Designing a minibinder against an SDR family oxidoreductase

The target is an oxidoreductase of the short-chain dehydrogenase/reductase (SDR) family. Its binding site combines a strand near the N-terminus with surrounding helices and loops.

Target sequence: MAGLVWAIGSILLKPLARLSVSDFQDTYHTNVIGAALAAQAAQQPLKAGKGSMVFFSSVAATQGFTNHAAISAAKAAVEGLSKALAAELAPDVRVNVIAPSLSQSKMAEPLLMNEAMAKGLAQMHPLGRLGQPSDFAGLVSLLLDPEKSGWITGAVIAVDGGRGALAVNGRGR

Starting binder, 64 residues: MKDRVFIVTNDYVEDLLDGKPPRYGTVNGKKAIFAFEDPDDPDKAYVLIKGRLEKVKLSEIKFE

Folding the sequences together gives this model.
Amino acid sequence: MAGLVWAIGSILLKPLARLSVSDFQDTYHTNVIGAALAAQAAQQPLKAGKGSMVFFSSVAATQGFTNHAAISAAKAAVEGLSKALAAELAPDVRVNVIAPSLSQSKMAEPLLMNEAMAKGLAQMHPLGRLGQPSDFAGLVSLLLDPEKSGWITGAVIAVDGGRGALAVNGRGR
Amino acid sequence: MKDRVFIVTNDYVEDLLDGKPPRYGTVNGKKAIFAFEDPDDPDKAYVLIKGRLEKVKLSEIKFE
Repeated sequence: MAGLVWAIGSILLKPLARLSVSDFQDTYHTNVIGAALAAQAAQQPLKAGKGSMVFFSSVAATQGFTNHAAISAAKAAVEGLSKALAAELAPDVRVNVIAPSLSQSKMAEPLLMNEAMAKGLAQMHPLGRLGQPSDFAGLVSLLLDPEKSGWITGAVIAVDGGRGALAVNGRGR
Repeated sequence: MKDRVFIVTNDYVEDLLDGKPPRYGTVNGKKAIFAFEDPDDPDKAYVLIKGRLEKVKLSEIKFE
């Protein structure tokens, strides 16, 4: 096995007052338990193939947003899990994380169907747009290539149009 | 299996998946997304069912 990419998403946006125990459990299971079990199954074949892992977290793992309590907790746990695995599987298997912001995808489509809302969300990014799948594909390929990223492990790399780190004239954060 | 990259996703991402969609199917009438073959058992695979990673027999997967 030359690589494992964990690109699982969940969109659960609820006020804290409306979150149930099952909301937290289901979000954690899908995002965190799934990642851990996939890594557990893949660790030996990745060692044999000198492969690496790439996990997807979120800008919401480190930036606070309203109505994100369940998903933010789960995505922060993915980052913690990934660092623990990077430490445990070194030097044989590298483990890295991509932390995206809101991007055009089938899962985000219902949120983005309102054109005014989509434009407003895009303007919250310093780079003035939502993400595209092509914004991540090159970095995924780089992180899976030991000749190009063989010195990169335990990293959490923001690919978020600057949203998590920058405030620019009403853009970002 | 040695030279293969496995991309586990519940969302279609053409550029990320090298132009290939996720492998959809059913297992015992439940919607499933294929993740990867079981490295320890050639007759089994991991699939996503209702957002949970489960190990199933390859023969039980009806691919779409």

All structures and binding effects here are computed predictions, with no experimental measurements behind them. Each variant is compared with the parent sequence, the best design so far, which stays in place unless a variant replaces it.

1. Problem: What follows from V to Y at position 8, in the binder's first strand, together with D to N at loop position 11? Solution: The variant is predicted to bind worse, and its pose is uncertain. In the parent sequence, V8 pairs with the target's strand and packs against its W6 and I8, while D11 hydrogen-bonds to target S105, K106 and M107. Added bulk or lost charge could be responsible.

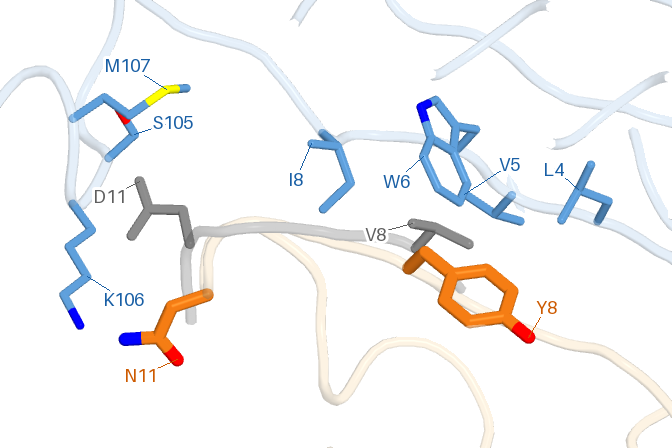
V to Y at position 8 and D to N at position 11 near target W6, I8, S105 and K106, with old side chains gray, new ones orange and target residues blue. Each close-up shows one of several predicted models, with close polar atoms joined by dashes; the discussion ignores those that don't recur across predictions.

2. Problem: How does V to S at loop position 13 fare? Solution: Predicted affinity rises, and this variant becomes the parent sequence. Valine only grazes target P133, and serine makes no lasting contact. However, binder Y12 now packs against P133 and binder D11 gains a backbone hydrogen bond to target K106, so the smaller residue may let the loop settle differently.

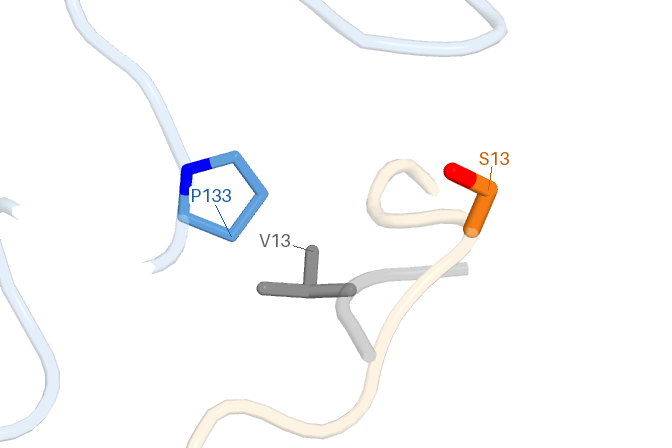
V to S at position 13, with target P133.

3. Problem: What does D to F at position 3, in the N-terminal loop, do? Solution: Computed binding goes down. Aspartate brushes target M1 and A2, whereas phenylalanine packs against A2. Farther away, binder Y12 and L16 lose their packing on target P133 and F56, which may outweigh the local gain.

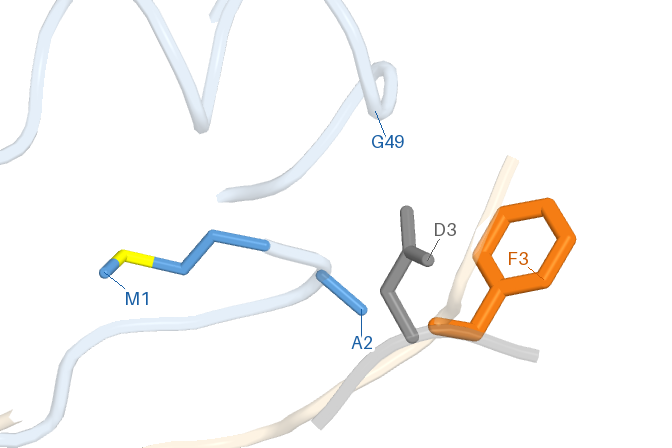
D to F at position 3, with target M1 and A2.

4. Problem: What happens with L to V at loop position 17? Solution: The modelled interaction gets weaker. Leucine reaches target V140 and S141, but valine reaches only V140. The shorter side chain probably covers this helix surface less well.

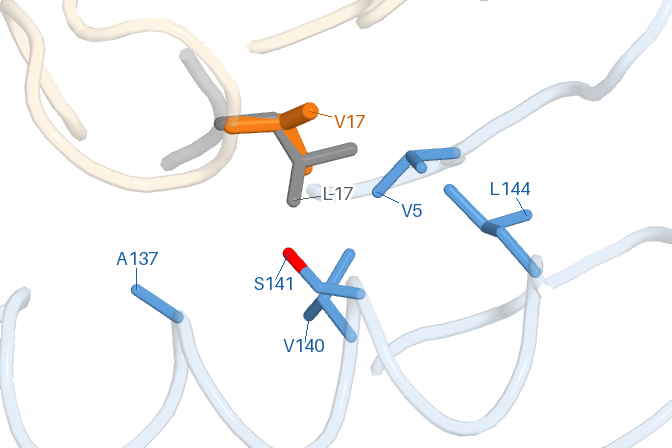
L to V at position 17, with target V140 and S141.

5. Problem: What is the effect of R to I at position 4, in the first strand? Solution: The substitution is predicted to be damaging. Isoleucine keeps the backbone hydrogen bond to target A2 and adds one to G3, so local contacts do not explain the result. The cost may lie elsewhere, as binder Y12 and L17 lose contact with target P133 and S141.

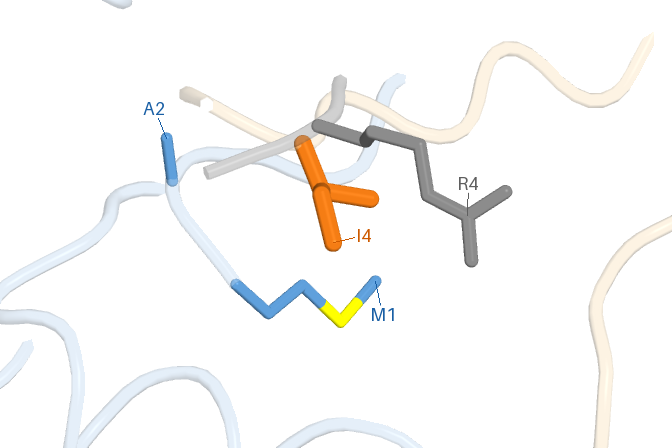
R to I at position 4, with target M1 and A2.

6. Problem: How does the design respond to Y to G at position 46, in the fourth strand? Solution: Predicted affinity falls sharply, and no reliable pose emerges. In the parent sequence, tyrosine rests against target A41. Glycine has no side chain to offer, and its flexibility may also unsettle the binder's sheet.

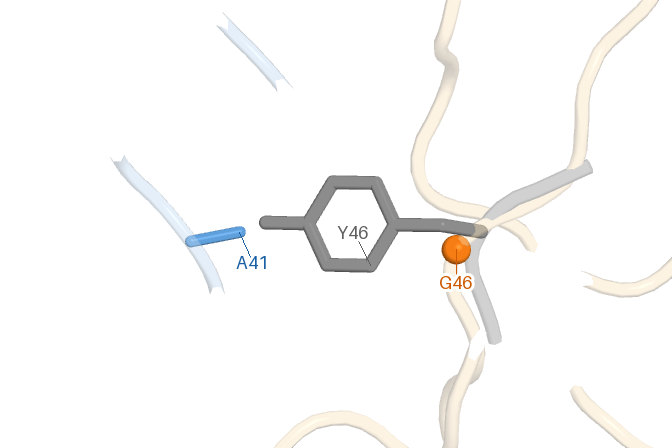
Y to G at position 46, with target A41.

7. Problem: What comes of Y to V at loop position 12? Solution: This variant is predicted to bind worse. The tyrosine ring lies against target A7, P133 and F136, while valine keeps no stable contact. This nonpolar patch seems to need a longer, broader side chain.

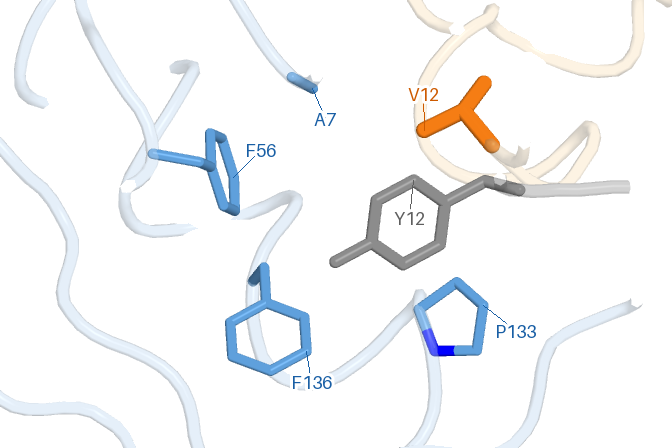
Y to V at position 12, with target A7, P133 and F136.

8. Problem: What about F to Y at position 6 with L to F at position 53, in the first and fifth strands? Solution: Computed binding goes up, and both substitutions enter the parent sequence. Binder Y6 keeps phenylalanine's packing on target M1 and its backbone bonds to G3 and V5. Binder F53 retains leucine's contacts with target L37 and A38 and also reaches W6. Aromatic packing is a plausible benefit, but neither substitution is tested alone.

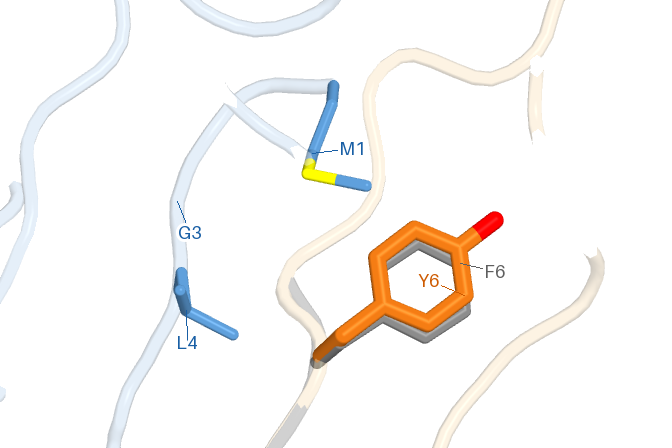
F to Y at position 6, with target M1, G3 and L4.

9. Problem: Where does E to W at loop position 14 lead? Solution: The modelled interaction gets stronger, making this the new parent sequence. Glutamate has no persistent partner, whereas tryptophan packs against target K106, plausibly along the lysine's hydrocarbon stem. Binder Y6 also trades target M1 for L4, A42 and P45, so the benefit may extend beyond the loop.

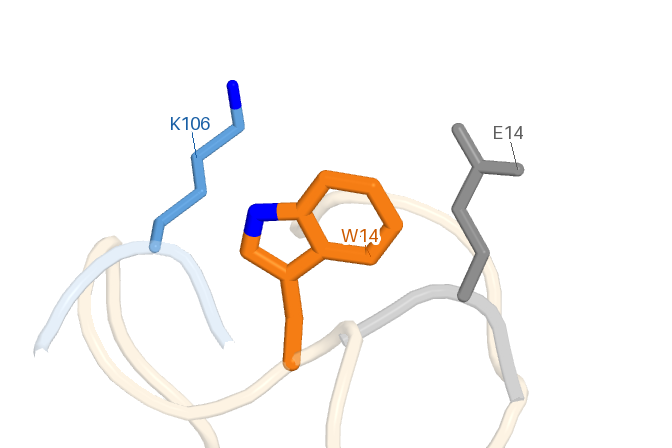
E to W at position 14 beside target K106, with the old binder laid onto the new pose.

10. Problem: What does Y to D at position 6, in the first strand, bring? Solution: The variant is predicted to bind far worse. Backbone bonds to target G3 and V5 survive, but aspartate touches M1 in place of the ring's contacts with L4, A42 and P45. A short, charged side chain probably suits this nonpolar surface poorly.

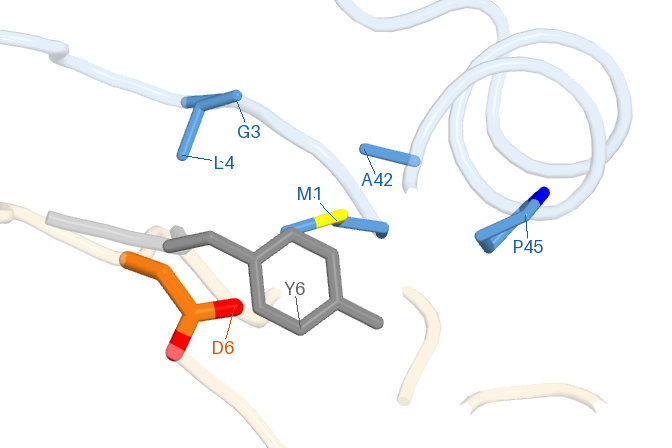
Y to D at position 6, with target M1, L4, A42 and P45.

11. Problem: Does E to D at position 64, the C-terminus, matter? Solution: The substitution is predicted to be tolerated, with no clear gain, so the parent sequence stays. Neither residue engages the target steadily, and the charge is preserved.

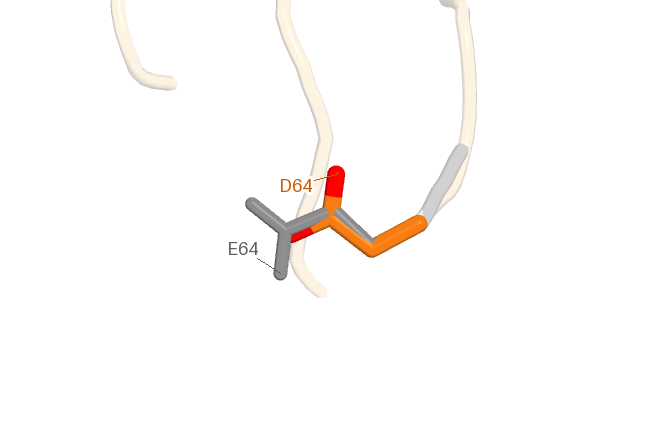
E to D at position 64, with no target residue close enough to draw.

12. Problem: How does D to N at loop position 3 compare? Solution: Predicted affinity is about the same, and aspartate remains. It grazes target M1, and asparagine grazes M1 and A2. Given the phenylalanine variant, a small polar residue seems suitable here, charged or not.

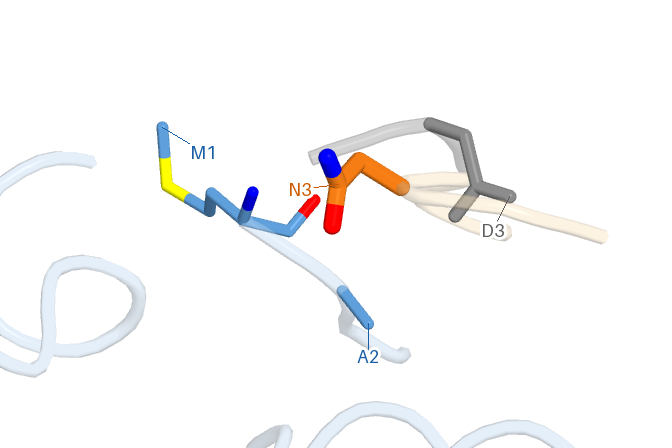
D to N at position 3, with target M1 and A2.

13. Problem: What follows from A replacing the aspartate, D to A at position 15, in the loop? Solution: Computed binding goes down. Aspartate packs against target S105 and hydrogen-bonds to the backbone of K106, while alanine keeps neither contact. Binder Y6 also leaves target L4, A42 and P45, suggesting that this polar anchor helps hold the wider pose.

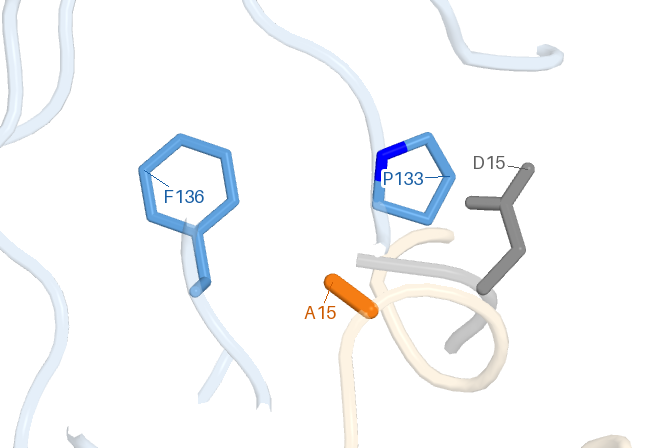
D to A at position 15 near target P133 and F136, with the old binder laid onto the new pose.

14. Problem: What happens with Y to R at position 24, in the second strand? Solution: The modelled interaction is essentially unchanged, and tyrosine stays. Neither side chain has a regular target partner, which probably explains why so different a chemistry passes.

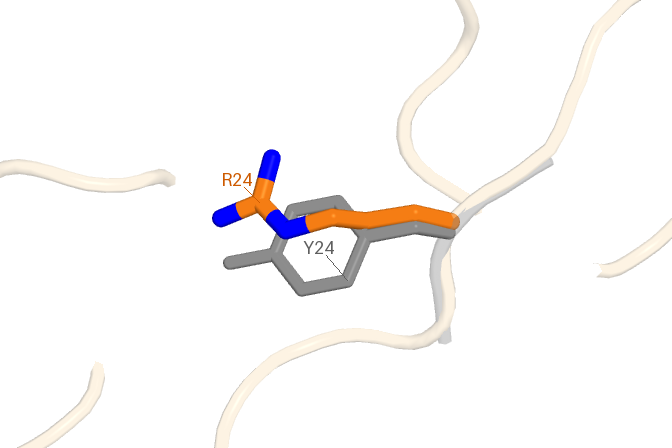
Y to R at position 24, with no target residue close enough to draw.

15. Problem: What does E to Q at position 54, in the fifth strand, do? Solution: Computed binding holds roughly level, so the substitution is not kept. Neither residue makes a lasting target contact. Neighboring binder F53 adds packing on target G34, without evident benefit.

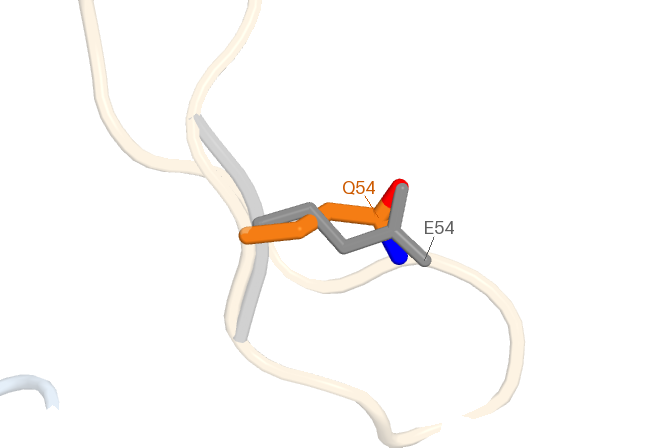
E to Q at position 54, with no target residue close enough to draw.

16. Problem: How does D to S at loop position 18 turn out? Solution: Predicted affinity falls. Aspartate packs against target P133, a contact that serine does not maintain. Binder Y6 and L16 also lose target P45 and F136, so aspartate may help position the loop.

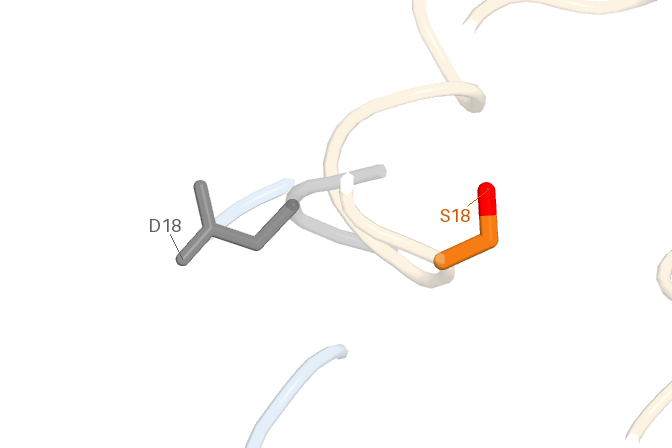
D to S at position 18, with the old binder laid onto the new pose and no target residue close enough to draw.

The best design is variant 9, which carries F to Y at position 6, V to S at position 13, E to W at position 14 and L to F at position 53. It is predicted to bind far better than the start, with a confidently modelled interface.

Final sequence: MKDRVYIVTNDYSWDLLDGKPPRYGTVNGKKAIFAFEDPDDPDKAYVLIKGRFEKVKLSEIKFE

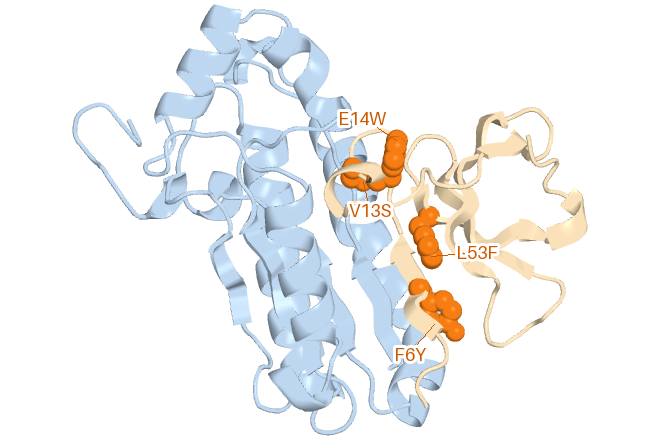
The final complex, with the target pale blue, the binder pale orange and side chains that differ from the start as orange spheres.

The predictions favor a binder whose positions 4, 6 and 8 pair through the backbone with target G3, V5 and A7. Aromatic side chains suit the nearby nonpolar surface: binder Y6 on target L4, A42 and P45, binder Y46 on target A41, and binder F53 on target W6, L37 and A38. Binder R52 adds a salt bridge to target D26, though it is never varied.

In the binder's loop, the predictions favor a ring at position 12, which ends up against target G9, I11 and M107, and serine at 13, which finally hydrogen-bonds to the backbone of target A7. They also favor tryptophan at 14 and aspartate at 15 beside target K106, leucine at 17 against target A7 and F56, and aspartate at 18 by target P133. They argue against shrinking positions 12, 15, 17 and 18, against phenylalanine at 3 or isoleucine at 4, against tyrosine at 8 combined with asparagine at 11, and above all against aspartate at 6 or glycine at 46.